# Fitting a minibinder to a DUF4325 protein

How do you cover an oily patch of protein when charged side chains are scattered around it? Hydrophobic groups generally favor burial, while charges need water or a partner, and a binder has to accommodate both. That is the problem posed by this site on a DUF4325 domain-containing protein from Methylacidimicrobium.

The target sequence: MTHEFFMKELFGCFLADGDQANAFRFNEVEAKTSLGSLIVFDFEGVTNMTESFSNALFGNLAEDHPFDLIDRVRFKNCSPLIRGFLVSAVSHGIERGKRLARSE

The starting binder, 68 residues long: MKLSSEEKRKEFFDKLNKAIEKGSPEEVAEVILYKPMEDESTDFKLSPEEQKLYDKFKKLLEKIEENQ

Computed backbone of the complex, before any changes:
């Protein structure tokens, strides 16, 4: 089953609130990926995002559930600015997830 | 301008090769974020060579999971 999240409709054109992002990640995203659902994040109309929001949702997904990200999550309609926040958050999450072993 | 399915696959696998070679968090993140979108009715289908590259990339993710 595929769930599309229209980020502008959910959070507005500026994705700023890290507490909302945390609640959404836990209540909607992880709840659905744990059941094997596919997730699509559509960023149409989203103009900006904070590090707080991007880390709370996408950084934490990358840290705790990297396989769900690659297998079950897709990203649509990202502006270059939005893509930059996503790459940064995901890369930091991956790095945090590898903390116990030295990366090569 | 939208890329064709073939062009999207090529870009994705170019990023896979780069991530496998460098292993940096930024290159791994690029692969995750760039994974091509299929038609809504199907998942994308990998050739045997493409599957080998994807499997190598997933070993990088397995090391991340082993750190838990």
């Amino acid at each position: 089953m595929t769930h599309e999240f229209f980020m502008k409709e959910l959070f507005g054109c500026f994705l700023a609130d890290g507490d909302q992002a945390n609640a959404f990640r836990f209540n909607e995203v992880e709840a659905k990926t744990s059941l094997g659902s596919l997730i699509v994040f559509d960023f149409e109309g989203v103009t900006n995002m904070t590090e707080s929001f991007s880390n709370a949702l996408f950084g934490n997904l990358a840290e705790d559930h990297p396989f769900d990200l690659i297998d079950r999550v897709r990203f649509k309609n990202c502006s270059p600015l939005i893509r930059g926040f996503l790459v940064s958050a995901v890369s930091h999450g991956i790095e945090r997830g590898k903390r116990l072993a030295r990366s090569e | 301008m939208k890329l064709s399915s073939e062009e999207k696959r090529k870009e994705f696998f170019d990023k896979l090769n780069k991530a496998i070679e460098k292993g940096s968090p930024e290159e791994v993140a690029e692969v995750i974020l760039y994974k091509p979108m299929e038609d809504e009715s199907t998942d994308f289908k990998l050739s045997p060579e493409e599957q080998k590259l994807y499997d190598k990339f997933k070993k990088l993710l397995e090391k991340i999971e082993e750190n838990q």

The binder's second helix lies against target residues L69, I70, F75, L86, V87 and V90, with the target's R74 and R83 nearby. Its third helix meets target F67, I70, D71 and K98.

Every structure and outcome here comes from computational prediction, and none is measured. Each variant is made from the running best and compared with it, beginning with the starting design. Mutated positions always belong to the binder.

## 1. Positions 26 and 32

How do E to Y at position 26 and I to R at position 32 look for binding? Very poor: predicted binding deteriorates sharply.

In the starting design, E26 only grazes target V87 and S91, while I32 rests on target L69 and I70. The variant has no reliable pose from which to read new contacts. Arginine's charge against two oily side chains is a plausible cause, though the tyrosine may contribute.

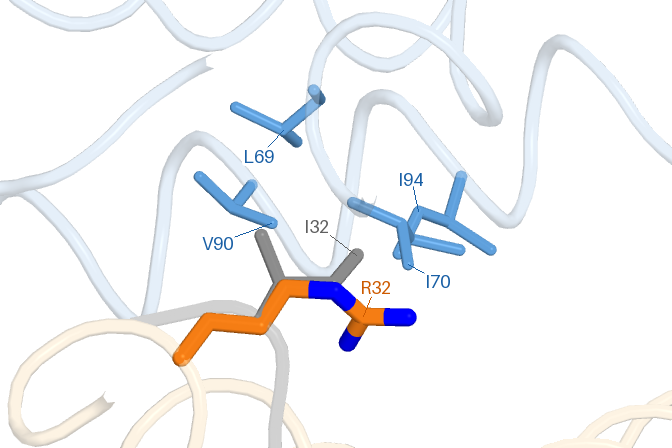
I to R at position 32 beside target L69, I70, V90 and I94, with the old side chain gray, the new one orange and target residues blue. These views use one predicted model apiece and draw its polar contacts as dashes; the text goes by what most predictions agree on, which may be fewer bonds.

## 2. Positions 33 and 61

Would L to V at position 33 and L to F at position 61 disrupt binding? Yes, binding is predicted to weaken.

L33 sits against target F75, L86 and V87, and L61 against target F67 and I70. Both replacements stay hydrophobic, one smaller and one larger. The variant cannot be placed confidently, so the contacts offer no explanation, and neither mutation can be blamed individually.

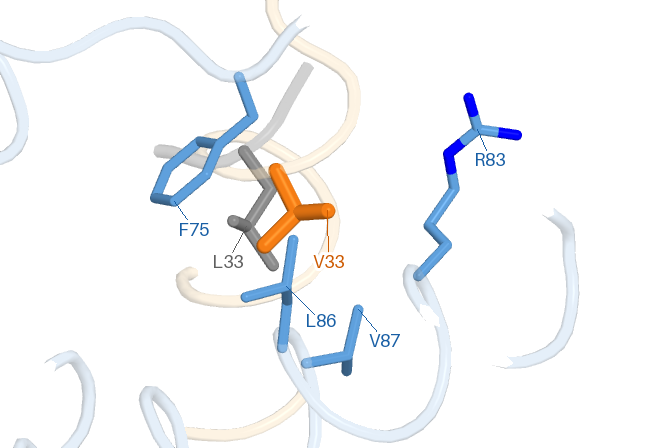
L to V at position 33, with target F75, R83, L86 and V87.

## 3. Positions 31, 35, 37 and 62

Any binding benefit from V to R at position 31, K to Q at 35, M to Y at 37 and E to M at 62? None. The set is a large predicted liability.

Originally V31 brushes target I70, while K35, M37 and E62 touch target R74, K76 and F67, respectively. Glutamine removes a positive charge next to R74, which ought to be welcome, but arginine introduces one near oily I70. With no dependable pose, the cause stays open.

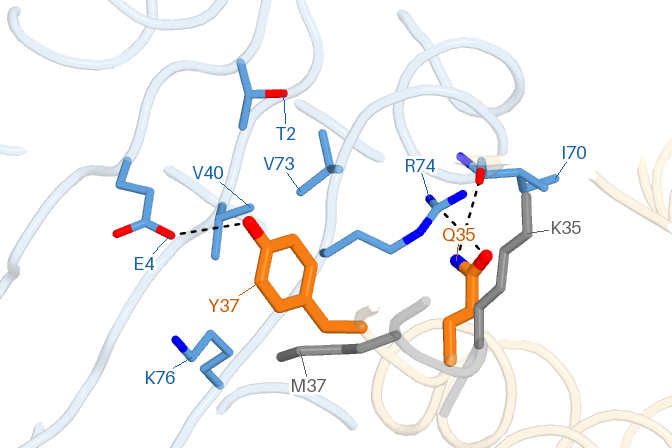
K to Q at position 35 and M to Y at 37, with target residues including I70, V73, R74 and K76.

## 4. Positions 37, 62 and 67

Would M to K at position 37, E to Q at 62 and N to I at 67 leave the binder binding any differently from the running best? Yes, more weakly, by prediction.

The original residues contact target K76, F67 and K98, respectively, and the variant settles into no clear pose. Lysine at 37 would bring a positive charge toward target K76, so repulsion is one possibility.

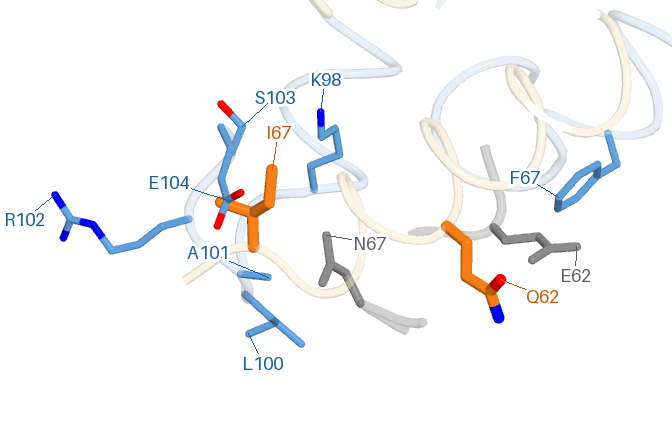
N to I at position 67 and E to Q at 62, laid onto the earlier design's pose near target F67, K98, A101 and R102.

## 5. Positions 33, 65 and 67

What verdict would you give L to V at position 33, E to R at 65 and N to G at 67? Favorable: predicted binding goes up, and this becomes the running best.

V33 keeps target L86 and V87 but lets go of F75. Where E65 leaned on target F67, R65 meets target P66 and hydrogen-bonds to the backbone of target E63. G67, in a loop, retains only a faint touch on target K98.

Binder P25, I32 and L61 also gain contacts with target I94, V90 and P66, respectively, suggesting a better overall seating. Valine at 33 was part of a losing pair in variant 2, so its company evidently matters.

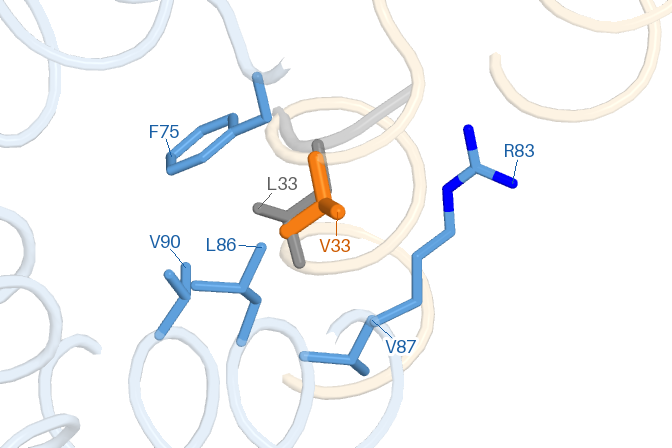
L to V at position 33, with target F75, R83, L86, V87 and V90.

## 6. Positions 25, 61 and 67

How do P to K at position 25, L to V at 61 and G to R at 67 look for binding? Unremarkable, with predicted binding about the same, so the running best stays.

K25 trades proline's contact with target I94 for target S91 and a salt bridge to target E95. V61 keeps target F67 and exchanges P66 for I70, while R67 finds no lasting partner. The gains and losses may simply cancel.

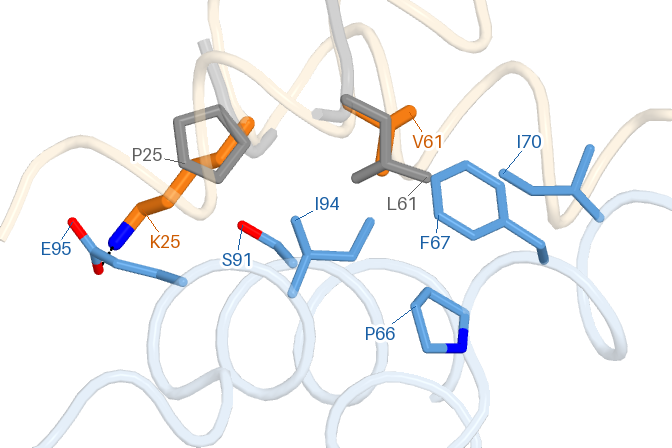
L to V at position 61 and P to K at 25, with target P66, F67, I70, S91, I94 and E95.

## 7. Positions 34, 58 and 65

Would Y to F at position 34, K to M at 58 and R to M at 65 disrupt binding? No, modelled binding looks undisturbed, though the mutations are not kept.

F34 touches target R83 just as tyrosine did. M58 gives up target F67 and the salt bridge to target D71, resting on I70 instead. M65 loses arginine's hydrogen bond but spreads across target P66, F67 and G97. Hydrophobic packing may be compensating for the lost polar contacts.

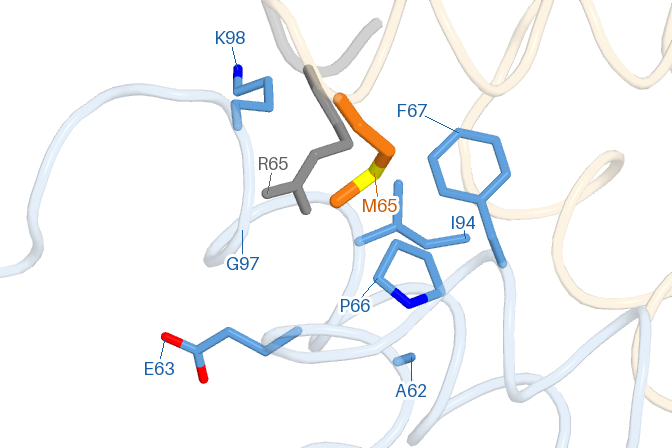
R to M at position 65, with target residues including E63, P66, F67 and G97.

## 8. Positions 29, 33, 35 and 67

Any binding benefit from A to F at position 29, V to E at 33, K to L at 35 and G to S at 67? None. Predicted binding falls steeply.

Little A29 nestles against target V87, V90 and S91, where a ring may not fit. Glutamate at 33 would press a charge against target L86 and V87. These look likelier culprits than the mutations near target R74 and K98, but there is no trustworthy pose to check.

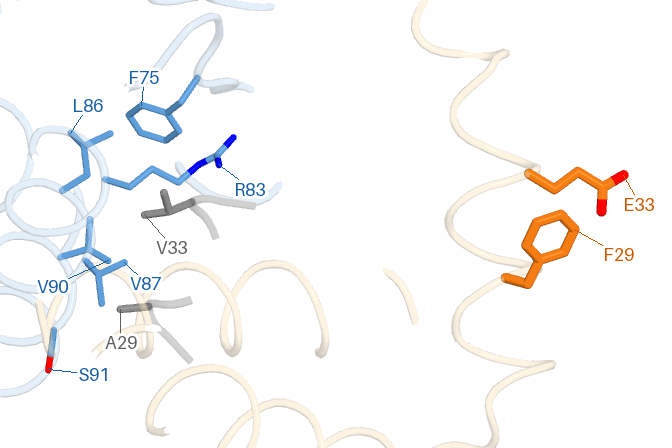
A to F at position 29 and V to E at 33, laid onto the earlier design's pose near target L86, V87, V90 and S91.

## 9. Positions 1, 11, 36 and 40

Would M to S at position 1, E to I at 11, P to A at 36 and E to V at 40 change how the binder binds? Yes, it is predicted to bind more strongly, and all four carry forward.

P36 hardly reached target R74. A36 lies against R74 and F75 and forms a backbone-to-backbone hydrogen bond with target F75. Proline has no amide hydrogen and constrains a helix, so replacing it plausibly allows this closer approach. Binder E30 also gains a salt bridge to target R83.

Positions 1 and 11 make no stable target contact before or after, and V40 loses glutamate's faint ones. Position 36 is the natural suspect, but it is not tested alone.

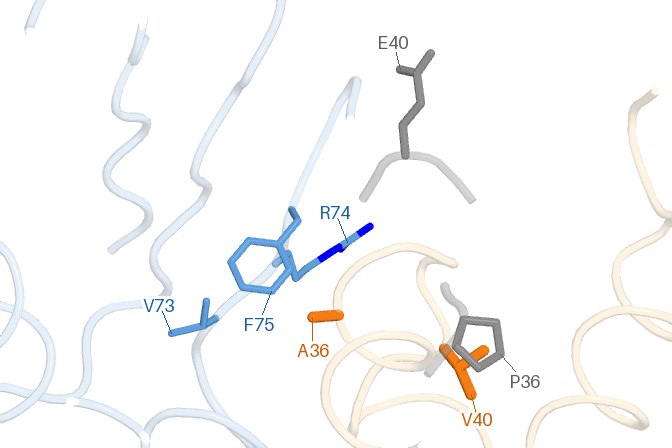
P to A at position 36 and E to V at 40, with the old binder laid onto the new pose beside target V73, R74 and F75.

## 10. Positions 33 and 39

What verdict would you give V to F at position 33 and D to Y at 39? Strongly unfavorable: computed binding goes far down.

F33 reaches target F75 and R83 and keeps L86 and V87, but loses V90. Y39 abandons aspartate's salt bridge to target R74 and finds no replacement. Binder P25 and E26 both lose hold of target S91. The ring may be nudging the helix out of place, the missing charge pair may matter, or both.

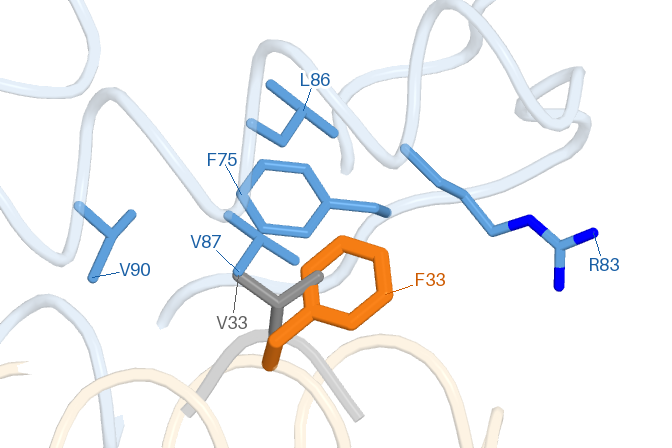
V to F at position 33, with target F75, R83, L86, V87 and V90.

## 11. Positions 30 and 42

How do E to Q at position 30 and T to H at 42 look for binding? Much the same in the prediction, so the running best stands.

Q30 still touches target V87 but loses the salt bridge to target R83. Loop position 42 stays clear of the target either way. That bridge appears dispensable, perhaps because water can satisfy the charges about as well.

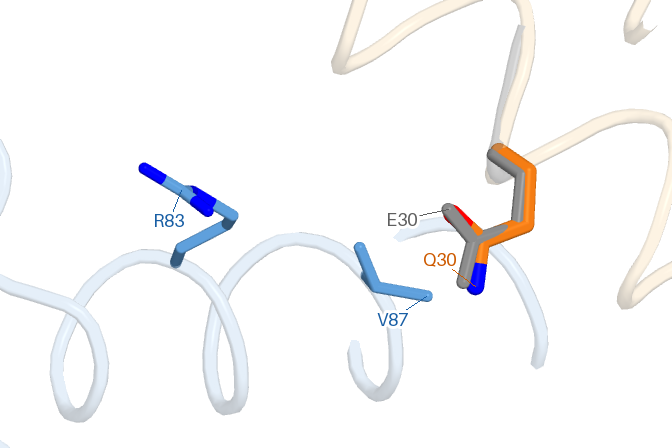
E to Q at position 30, with target R83 and V87.

## 12. Positions 33, 37, 54 and 58

Would V to A at position 33, M to V at 37, Y to D at 54 and K to D at 58 disrupt binding? Yes, and the predicted disruption is severe.

No convincing pose emerges. Shortening V33 would probably thin the packing on target L86, V87 and V90, and shortening M37 that on target F75, C78 and R83. Both aspartates would sit near target D71, replacing K58's salt bridge with likely repulsion.

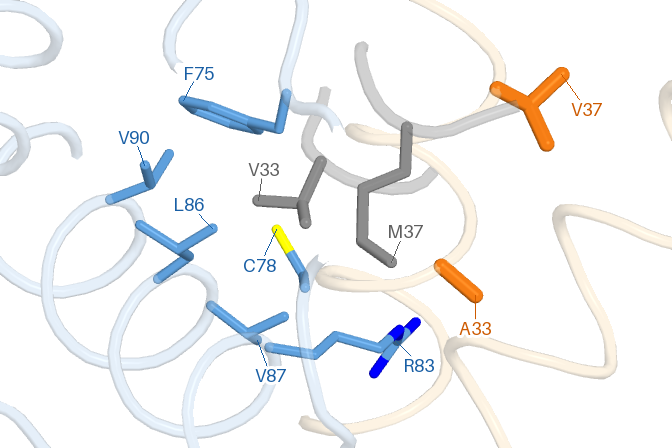
V to A at position 33 and M to V at 37, laid onto the earlier design's pose near target F75, C78, R83, L86, V87 and V90.

## 13. Positions 32, 65 and 67

Any binding benefit from I to F at position 32, R to W at 65 and G to K at 67? No, together they are a predicted liability.

F32 keeps target L69, I70 and V90 and adds P66. W65 preserves the hydrogen bond to target E63 and adds I94, while K67 makes no lasting contact. These additions do not explain the decline. The rings may shift the binder, since its E30 and D39 lose packing on target V87 and R74.

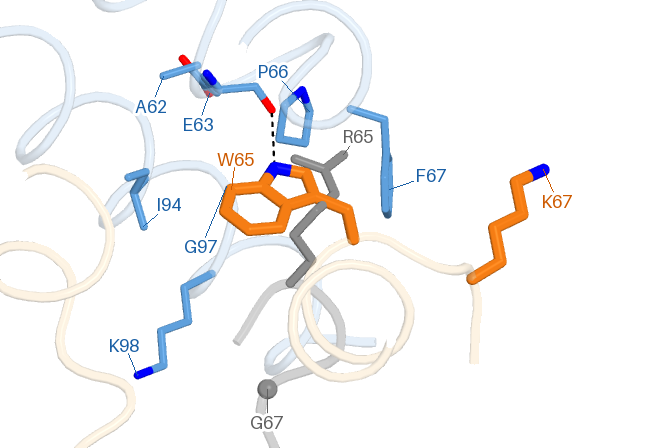
R to W at position 65 and G to K at 67, with target residues including E63, P66, I94 and K98.

## 14. Positions 61 and 65

Would L to F at position 61 and R to M at 65 leave binding any different from the running best? Yes, it is predicted to be stronger, and the pair carries forward.

F61 keeps leucine's contacts with target P66, F67 and I70 and extends to I94. M65 gives up the hydrogen bond to target E63 and lies across target P66, I94 and G97. Together, a ring and a flexible nonpolar chain seem to cover this hydrophobic patch more fully.

Neither earns sole credit: F61 appeared in losing variant 2 and M65 in neutral variant 7, each with different partners.

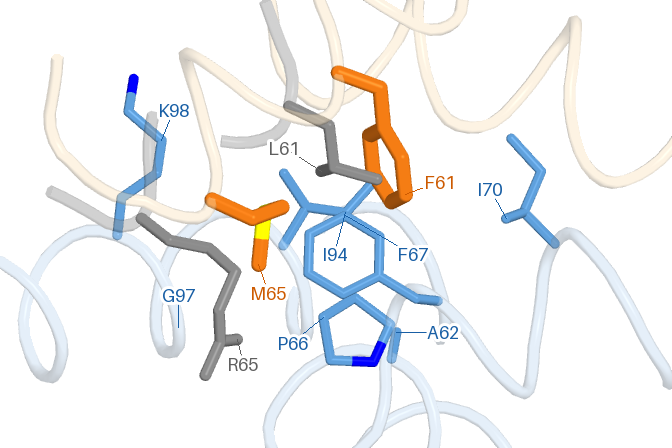
R to M at position 65 and L to F at 61, with target residues including P66, F67, I70, I94 and G97.

## 15. Positions 62 and 64

What verdict would you give E to K at position 62 and I to V at 64? Neutral: predicted binding is flat, and the running best remains.

Position 62 still touches target F67, and position 64 target K98. The tolerated charge reversal suggests that 62 contacts the ring through the carbon stem that glutamate and lysine share.

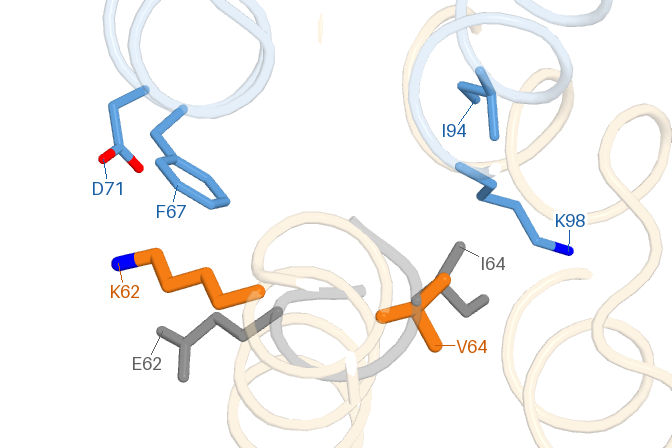
I to V at position 64 and E to K at 62, with target F67, D71, I94 and K98.

## 16. Positions 26 and 36

How do E to Q at position 26 and A to V at 36 look for binding? Poor: predicted binding deteriorates.

Q26 preserves the backbone hydrogen bond to target S91. V36 touches target R74 and F75 but loses alanine's backbone bond to F75, perhaps because its branched side chain holds the two backbones apart. The bridge from binder E30 to target R83 also goes, though variant 11 suggests that costs little.

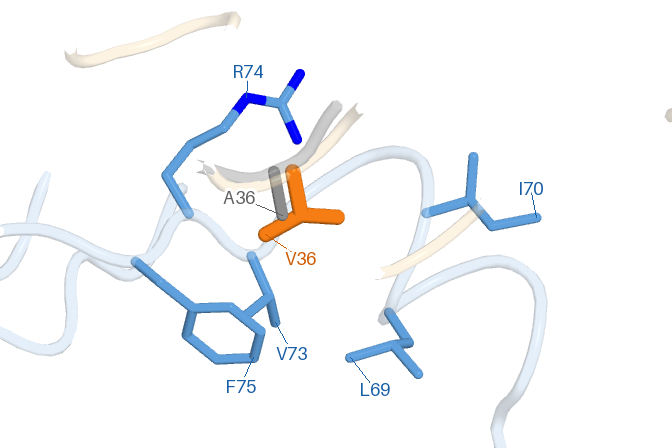
A to V at position 36, with target L69, I70, V73, R74 and F75.

## What this target wants

The best design overall is variant 14, which includes the mutations from variants 5 and 9. It has a confidently modelled interface and is predicted to bind far better than the start.

Its sequence: SKLSSEEKRKIFFDKLNKAIEKGSPEEVAEVIVYKAMEDVSTDFKLSPEEQKLYDKFKKLFEKIMEGQ

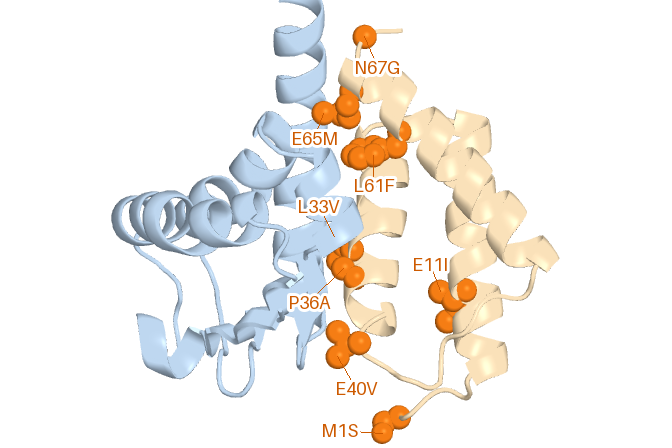
The final complex, with the target pale blue, the binder pale orange and side chains that differ from the start as orange spheres.

Because the mutations came in groups, preferences at single positions are inferences. On the binder's second helix, the predictions favor compact hydrophobic residues: A29, I32 and V33 against target L69, I70, L86, V87 and V90. They favor alanine at 36, where the backbone can bond to target F75, with M37 packing alongside. On the third helix, they favor F61 and M65 together over the patch around target P66 and I94.

At the margins, the best design pairs D39 with target R74 and K58 with target D71, although the latter bridge can be traded away in a neutral variant. Binder positions 25, 30, 62 and 64 look more forgiving.

The predictions argue against charges or aromatic rings in the cluster at 29, 32 and 33, shrinking 33 to alanine, proline or valine at 36, and acidic residues facing target D71. On this surface, they favor side chains that fit the space over those that merely reach more neighbors.